# Fitting a nanobody to a PAS fold from Legionellaceae

This site, on a PAS fold from Legionellaceae, mixes hydrophobic side chains with charged ones. Covering a hydrophobic surface is generally favorable, but covering a charge strips away its water, a cost that a well-placed polar partner must repay. Our binder, a nanobody of 113 residues, has to manage both on one surface.

Target sequence: MKFNSEEEEKLATFMFQLLDKLLSPNLVCNEIGVILFANKSYKELGTDKPEDKPFWNVYPLQSTVPDYFKQAVEQRVETRSEIAVAERTFIVRVIPVSNILVNESIYMIHFEDITSHHKLILISN

Starting nanobody: QVQLQESGGGLVQPGGSLRLSCAASGTISDINVMGWYRQAPGKERELVASILTYRITRYAESVEGRFTISRDNVKNTLYLQMNSLKPEDTAMYYCRDKNTDSWGQGTQVTVSS

This is the structural model for those sequences.
């Protein structure tokens, strides 16, 4: 991802600072899944140095692009998937991000940990 | 406070390559912008390339495709790989941390036949 102006650079800096304050794991990637930024909460799940890798090579690990990401990119829509990773369950949202100052497709990936809620549903059934 | 020290400048023929390094010491934010600037004699200092965090880059139009900025998180070092060097790339090159507005002392790059 490349910026063409100082304004774009400042805006992205501010956006990443805000994302880094979220308690939920979040990352920003390009259309091939390469991580541009990952917040502290996401780094705690995988590695503190996740840059330059497709996110499925960091967390959650899988050998190929996840269908929920592939669908979001191909159809240019937000996708929402429930995934299980070891003993955790997440709702994963892939959110296309439009930035009129940057002519590149970027995606925010948000992880909502629903492990406790999911366990309660299984017990009550 | 950040202290910056450039190295890797020198004399090179047109079409040659150099790799500049900027060693940073002190406290560096994970979310920061670092960059390389240059100043030729009689000209204003200009941005060459900048990097936000580890991968998001910006290049001057005159160097795009020839120069590559990168950052080593472990060594706390900023790099500028300069390929296909031209006489107009001759300048003093400075490293900057924009968050603290800190500058290095510079390293000279001279491209001459």
């Amino acid at each position: 991802m490349k910026f063409n102006s100082e304004e774009e650079e400042k805006l992205a800096t501010f956006m990443f600072q805000l994302l880094d304050k979220l308690l939920s794991p979040n990352l920003v990637c390009n259309e091939i899944g390469v991580i541009l930024f990952a917040n502290k909460s996401y780094k705690e799940l995988g590695t503190d140095k996740p840059e330059d890798k497709p996110f499925w090579n960091v967390y959650p690990l899988q050998s190929t692009v996840p269908d929920y990401f592939k669908q979001a990119v191909e159809q240019r829509v937000e996708t929402r998937s429930e995934i299980a990773v070891a003993e955790r369950t997440f709702i994963v949202r892939v959110i296309p991000v439009s930035n009129i100052l940057v002519n590149e497709s970027i995606y925010m990936i948000h992880f909502e940990d629903i492990t406790s809620h999911h366990k309660l549903i299984l017990i009550s059934n | 406070q950040v202290q910056l020290q450039e190295s890797g400048g020198g004399l090179v023929q047109p079409g040659g390559s150099l790799r500049l390094s900027c060693a940073a010491s002190g406290t560096i934010s994970d979310i920061n912008v670092m960059g390389w600037y240059r100043q030729a004699p009689g000209k204003e200092r200009e941005l060459v390339a900048s990097i936000l965090t580890y991968r998001i880059t910006r290049y001057a139009e005159s160097v795009e495709g020839r120069f590559t900025i990168s950052r080593d998180n472990v060594k706390n070092t900023l790099y500028l790989q300069m390929n296909s060097l031209k006489p107009e790339d001759t300048a003093m090159y400075y490293c900057r941390d924009k968050n603290t507005d800190s500058w290095g002392q510079g390293t000279q790059v001279t491209v001459s036949s």

All structures and binding changes here are computed by a model, not measured. Numbering is sequential along each chain and follows no antibody scheme.

The starting design meets the target mostly through its CDR2 loop, with help from CDR1, CDR3 and the framework. Each mutant is made from the current lead, the best design so far, which at first is the starting nanobody.

## 1. T to G at position 53

The binder's T53, in CDR2, only grazes the target's F16 and L36. With glycine there, the predicted complex appears less stable than that of the current lead, so threonine stays.

The model cannot place this mutant reliably, so its contacts are unknown. Such light contacts hardly explain the loss, but glycine may make the loop more flexible and costlier to hold in shape.

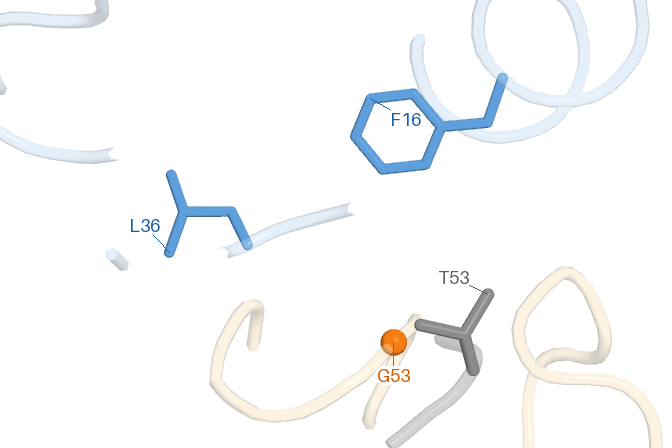
T to G at position 53 near the target's F16 and L36, with the old side chain gray, the new residue orange and target residues blue. The close-ups each come from a single predicted structure, whose polar contacts are dashed; the text counts only contacts that most of the models share.

## 2. S to A at position 50 and K to P at position 98

The binder's S50, in CDR2, hydrogen-bonds to the target's E9, while K98, in CDR3, forms salt bridges with the target's E6 and E9. Set against the current lead, this mutant is predicted to bind far more weakly, and it is dropped.

No trustworthy structure emerges. Alanine lacks the hydroxyl, and proline lacks the charge and constrains the backbone. The target's glutamates probably lose partners, though we cannot divide the blame between the replacements.

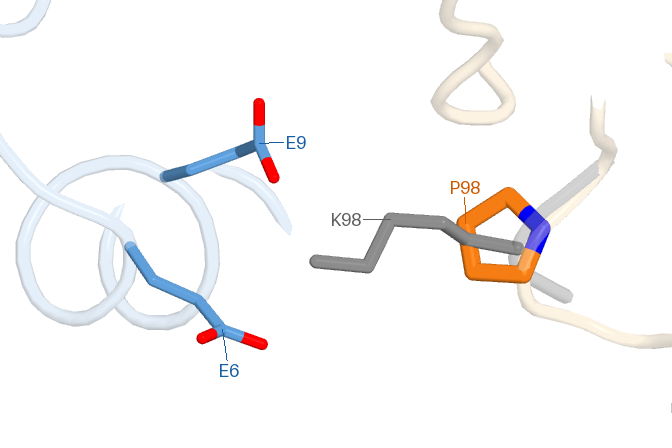
K to P at position 98 near the target's E6 and E9, with the mutant laid onto the earlier design's pose.

## 3. Y to F at position 59

Y59, in CDR2, brushes the target's K2. On evaluation, the mutant is predicted to bind about as strongly as the current lead, which keeps its place.

The new phenylalanine rests against K2. The ring seems sufficient here, with the hydroxyl adding little.

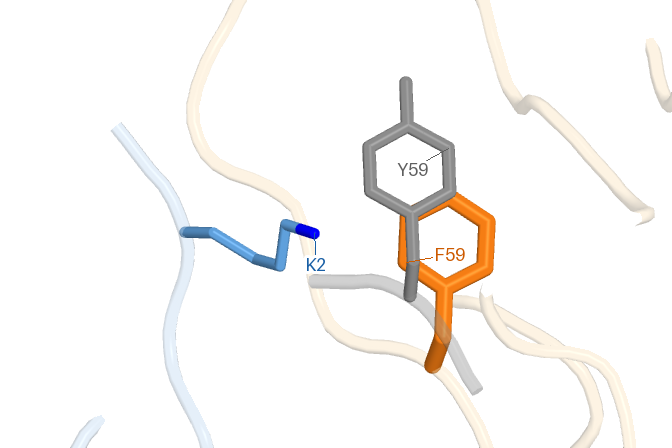
Y to F at position 59, beside the target's K2.

## 4. S to Q at position 50

Here the serine that hydrogen-bonds to the target's E9 gives way to a longer polar side chain. For this mutant, the predicted strength of binding shrinks sharply, and serine is retained.

The new contacts are uncertain. Glutamine can also donate hydrogen bonds, so the likely trouble is size: it may overshoot the glutamate or crowd its neighbors.

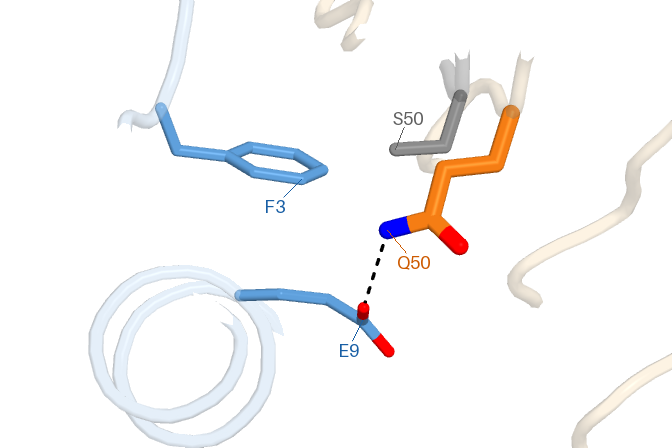
S to Q at position 50, with the target's F3 and E9.

## 5. L to I at position 52

L52, in CDR2, lies against a largely nonpolar patch made of the target's F3, A12, T13 and F16. In this model, isoleucine appears to leave the nanobody worse at binding, so it is not adopted.

There is no dependable geometry to inspect. Because the two residues are isomers of similar hydrophobicity, the loss probably reflects how their shapes fit this patch.

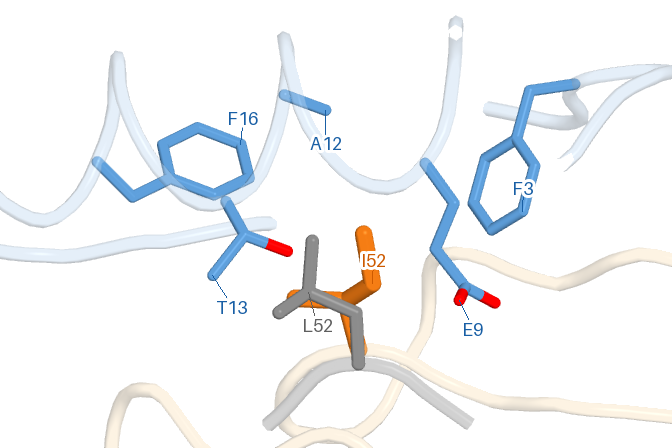
L to I at position 52, among the target's F3, A12, T13 and F16.

## 6. T to R at position 57

The backbone of T57, in CDR2, hydrogen-bonds to the backbone of the target's M1 and F3. When arginine is introduced into the current lead, predicted binding is weakened, and the mutant is set aside.

Its placement is unresolved. Arginine has the same backbone groups, but beta-branched threonine favors an extended chain and may hold those groups in a better position for pairing.

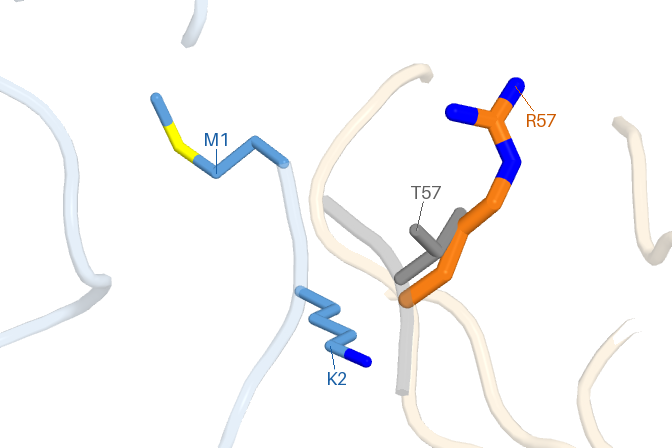
T to R at position 57, near the target's M1 and K2.

## 7. R to W at position 58 and K to Y at position 98

R58, in CDR2, lies along the target's F3, S5 and E6 and forms a salt bridge with E9. The binder's K98 pairs with both glutamates. Carrying the two aromatic replacements, the modelled complex appears far less stable than that of the current lead, so neither is kept.

The model settles on no clear arrangement. Removing two positive charges from an acidic surface is a plausible cause, as is the added bulk, but the individual effects cannot be separated.

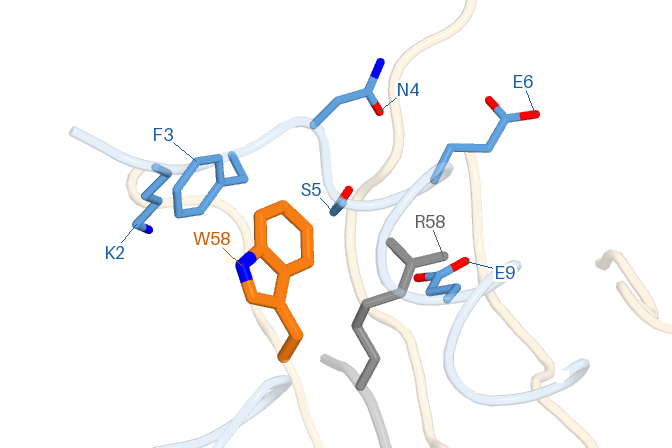
R to W at position 58, with the target's F3, S5, E6 and E9.

## 8. R to Q at position 58

This time the arginine that contacts the target's F3, S5, E6 and E9 changes alone. Compared with the current lead, the mutant is expected to bind much more weakly, and it is discarded.

Without a reliable structure, we reason from chemistry. Glutamine is shorter and neutral, so it cannot form the salt bridge and probably covers less of the target.

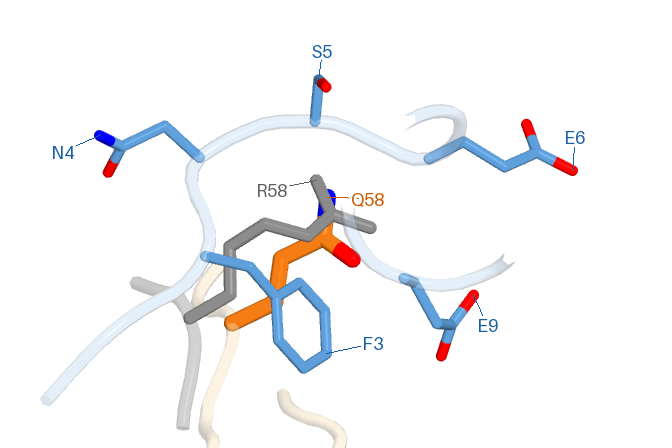
R to Q at position 58, facing the target's F3, S5, E6 and E9.

## 9. I to L at position 31 and L to I at position 52

I31, in CDR1, sits against the target's F16, Q17, D20 and F37, and the binder's L52 covers the target's F3, A12, T13 and F16. Once evaluated, this nanobody is predicted to bind more weakly than the current lead, which stands.

Its contacts cannot be assigned. Isoleucine at position 52 is already unfavorable alone, so this result says little about leucine at position 31.

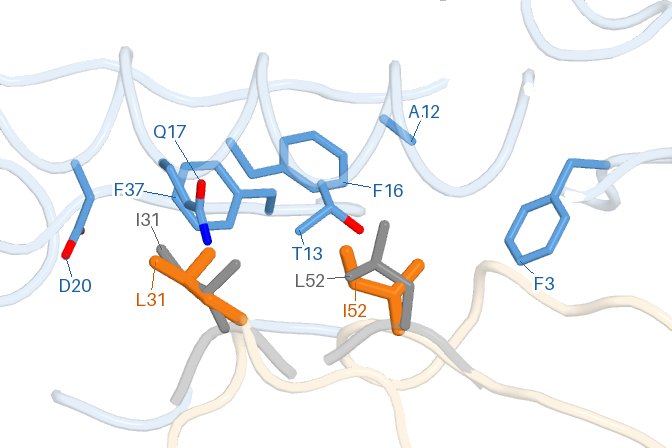
I to L at position 31 and L to I at position 52, with the target's F3, T13, F16, Q17 and F37.

## 10. L to Q at position 52 and T to A at position 57

The binder's L52 occupies the patch around the target's F3 and F16, while its T57 pairs with the backbone of the target's M1 and F3. For this mutant, computed binding strength falls steeply, and both replacements are rejected.

No convincing complex is found. A polar amide may suit the nonpolar patch poorly, and alanine may loosen the extended backbone. Either or both could be responsible.

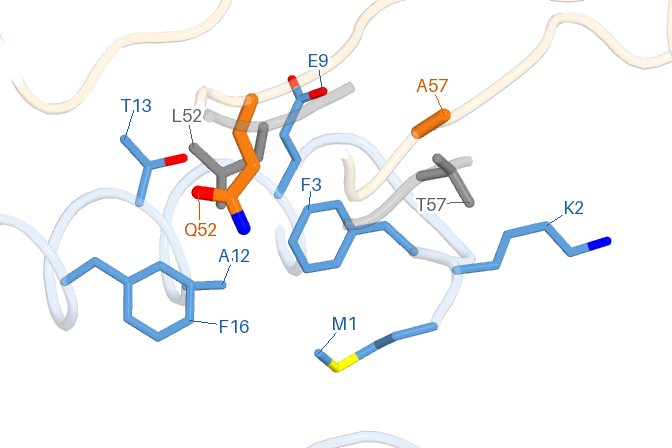
L to Q at position 52 and T to A at position 57, with the target's M1, F3, A12, T13 and F16.

## 11. R to K at position 58

Lysine preserves the charge of the arginine that bridges to the target's E9 and touches its F3, S5 and E6. In this model, the replacement appears to leave the nanobody far worse at binding, so arginine stays.

Although the geometry is uncertain, positive charge alone seems insufficient. Arginine's longer reach and flat guanidinium group, which donates hydrogen bonds in several directions, probably matter.

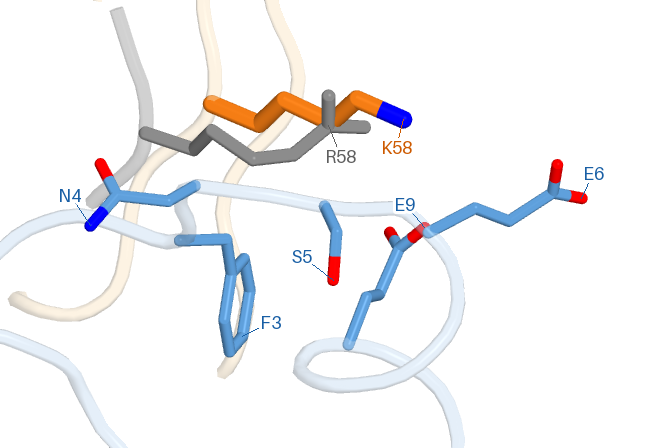
R to K at position 58, near the target's F3, S5, E6 and E9.

## 12. V to N at position 33

V33, in CDR1, leans on the target's E9. When asparagine takes its place in the current lead, predicted binding is greatly weakened, and the mutant is dropped.

The model offers no firm placement. A residue beside a glutamate need not be polar: valine may cover the carbon portion of E9, whereas asparagine might lose its water without gaining a good hydrogen bond.

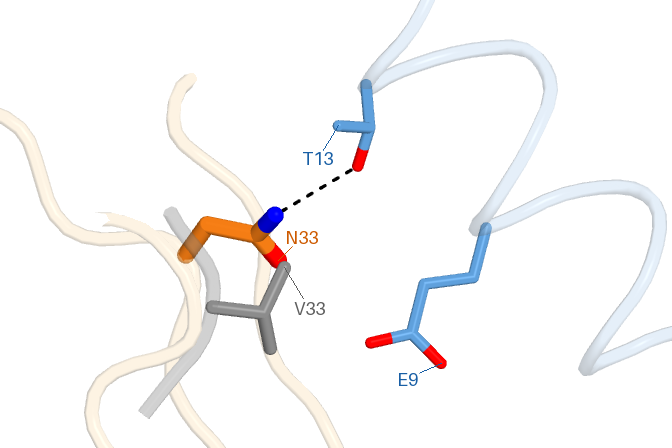
V to N at position 33, beside the target's E9 and T13.

## 13. I to W at position 56

I56, in CDR2, touches the target's hydrophobic M1, F3 and F16. Carrying tryptophan, the predicted complex appears more stable, and this mutant becomes the current lead.

W56 keeps those contacts, reaches the target's L36 and V102, and hydrogen-bonds to the backbone of L36. The large indole probably fills space that isoleucine leaves empty, while its NH adds a polar anchor.

Elsewhere, the binder's I31 gains a backbone hydrogen bond to the target's Q17, and its Y54 gains a hydrogen bond to the target's E51. The binder's R55 shifts its packing from the target's D52 to M1.

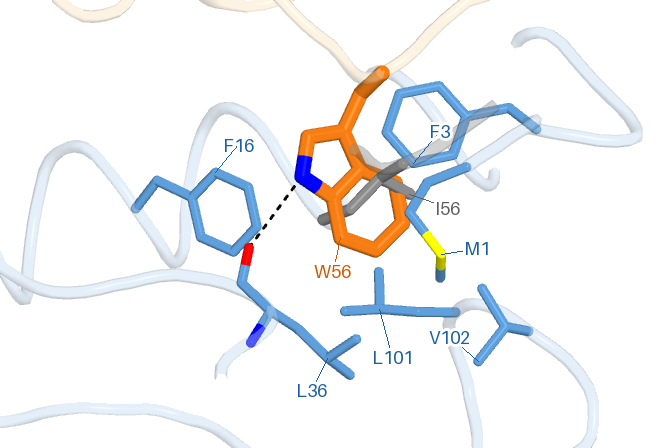
I to W at position 56, among the target's M1, F3, F16, L36, L101 and V102.

## 14. I to V at position 31 and V to L at position 33

The binder's I31 contacts the target's F16, Q17, D20 and F37, and its V33 contacts the target's E9. Against the current lead, this mutant is predicted to bind more tightly, so both replacements are carried forward with W56.

Both positions keep their partners, including the backbone hydrogen bond to Q17. Nearby, the binder's D30 gains a salt bridge with the target's K43, its T53 settles against the target's F37, and its R55 pairs backbone to backbone with the target's M1. The binder's K98 loses its salt bridge with the target's E6. Redistributing bulk in CDR1 may let the loops seat better, but neither replacement can be credited alone.

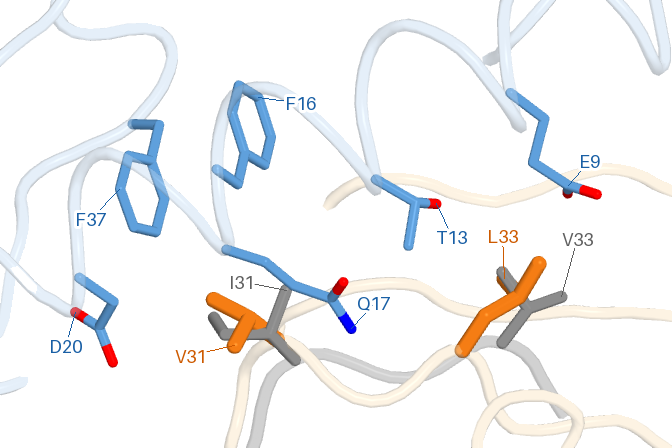
I to V at position 31 and V to L at position 33, with the target's E9, F16, Q17, D20 and F37.

## 15. R to N at position 55

R55, in CDR2, has that backbone bond to the target's M1 and a salt bridge with its D52. On evaluation, the mutant is expected to bind about as strongly as the current lead, and it is not adopted.

Asparagine preserves the backbone bond and hydrogen-bonds to D52. A neutral polar contact apparently serves as well as a charged one here, in contrast to position 58.

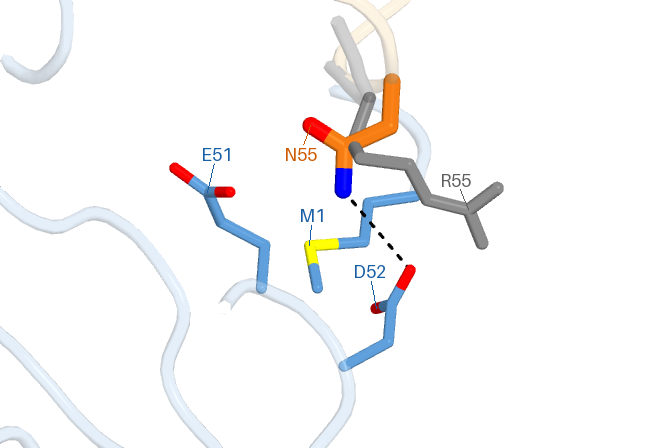
R to N at position 55, with the target's M1, E51 and D52.

## 16. L to V at position 52

The binder's L52 still rests on the target's F3, A12, T13 and F16. For the valine mutant, the predicted strength of binding grows, making it the current lead.

V52 retains only the contacts with F3 and F16, so the contacts do not explain the gain. A shorter nonpolar side chain may let neighboring residues seat more comfortably. Valine is beta-branched like the unfavorable isoleucine of mutant 5, but it is smaller and sits in a binder that now carries V31, L33 and W56. Size or context could account for the difference.

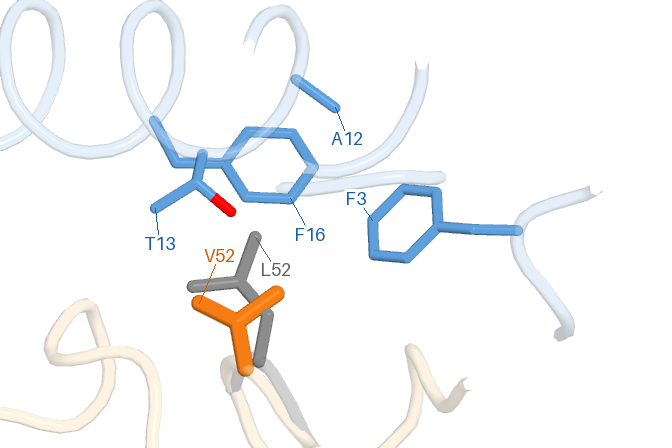
L to V at position 52, facing the target's F3, A12, T13 and F16.

## 17. D to Y at position 30

D30, in CDR1, forms a salt bridge with the target's K43. In this model, tyrosine appears to leave the nanobody no better or worse at binding, so aspartate remains.

Y30 lies against the target's F37 and K43 and hydrogen-bonds to its E51. These contacts may roughly repay the lost salt bridge.

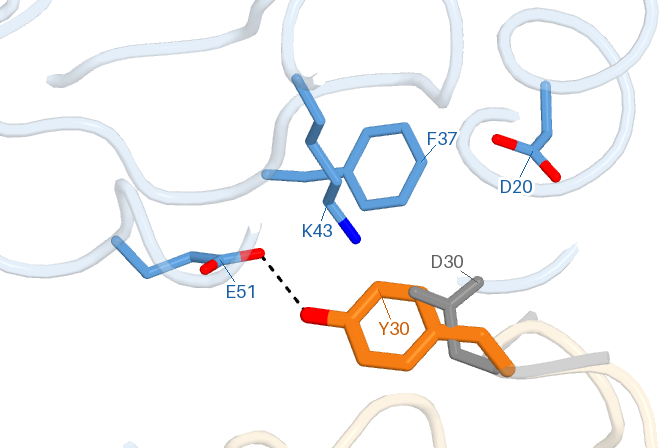
D to Y at position 30, with the target's D20, F37, K43 and E51.

## 18. S to T at position 50

Threonine adds a methyl group to the serine that hydrogen-bonds to the target's E9. When it is introduced into the current lead, predicted binding is weakened, and serine is kept.

T50 still makes the hydrogen bond, so no lost contact accounts for the result. Together with the glutamine mutant, it suggests that this position has little spare room.

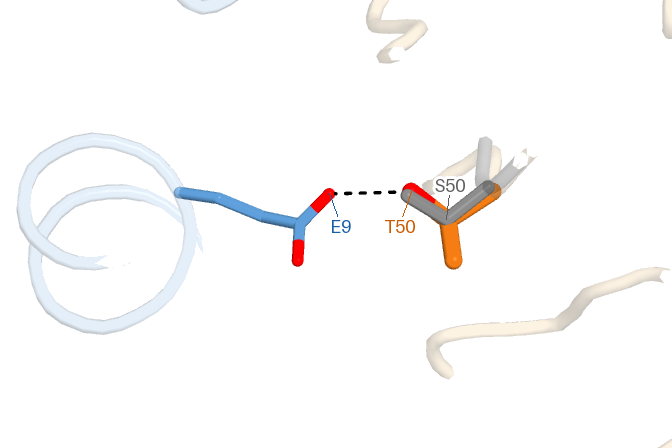
S to T at position 50, beside the target's E9.

## 19. R to K at position 58

The replacement from mutant 11 is now made in the current lead, where R58 lies along the target's F3, S5, E6 and E9 and forms a salt bridge with E9. Carrying lysine, the modelled complex appears far less stable, so arginine is retained.

K58 still touches S5, E6 and E9, but loses both the salt bridge and the contact with F3. The binder's Y54 gains a hydrogen bond to the backbone of the target's K49, while its W56 loses contact with the target's L101. This supports the inference that arginine's reach and shape let it engage F3 and E9 together.

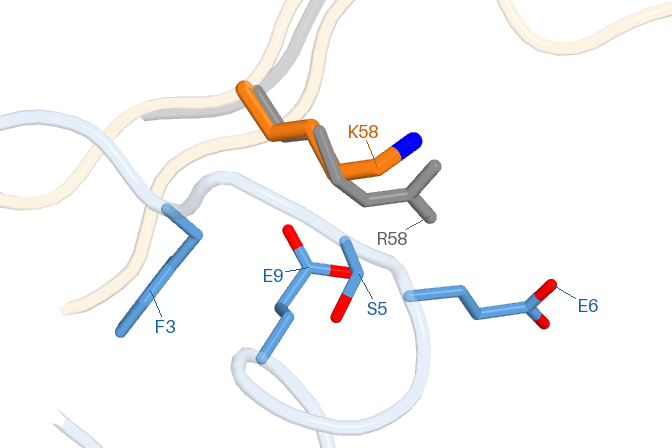
R to K at position 58, with the target's F3, S5, E6 and E9.

## What this target wants from a binder

The best design overall is mutant 16, which carries I to V at position 31, V to L at position 33, L to V at position 52 and I to W at position 56. It is predicted to bind far better than the starting nanobody, and its interface is modelled with confidence.

Final sequence: QVQLQESGGGLVQPGGSLRLSCAASGTISDVNLMGWYRQAPGKERELVASIVTYRWTRYAESVEGRFTISRDNVKNTLYLQMNSLKPEDTAMYYCRDKNTDSWGQGTQVTVSS

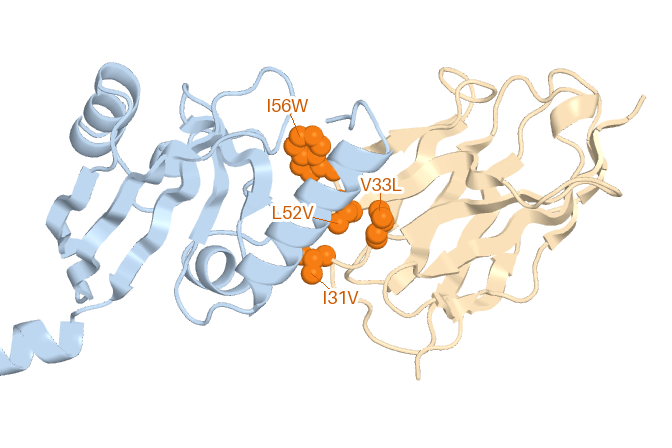
The whole final complex, with the target pale blue, the binder pale orange and the side chains that differ from the start as orange spheres.

Around the target's E9, the predictions favor arginine at binder position 58, a small serine at 50 and a nonpolar side chain such as leucine at 33. The binder's K98 also pairs with E9 and seems worth keeping, although it is never changed alone.

On the hydrophobic surface formed by the target's F3, F16, L36 and F37, they favor a large tryptophan at binder position 56 and a compact valine at 52. Valine at 31 is supported only in combination with leucine at 33. They also favor keeping threonine at 57, where the binder's backbone pairs with the start of the target chain. Binder positions 30, 55 and 59 each tolerate the one alternative tried.

The predictions argue most strongly against replacing the binder's R58, even with lysine, and against glutamine at 50 or asparagine at 33. They also disfavor threonine at 50, isoleucine at 52, glycine at 53 and arginine at 57. Overall, they favor side chains that match this site in length and shape as well as in charge and polarity.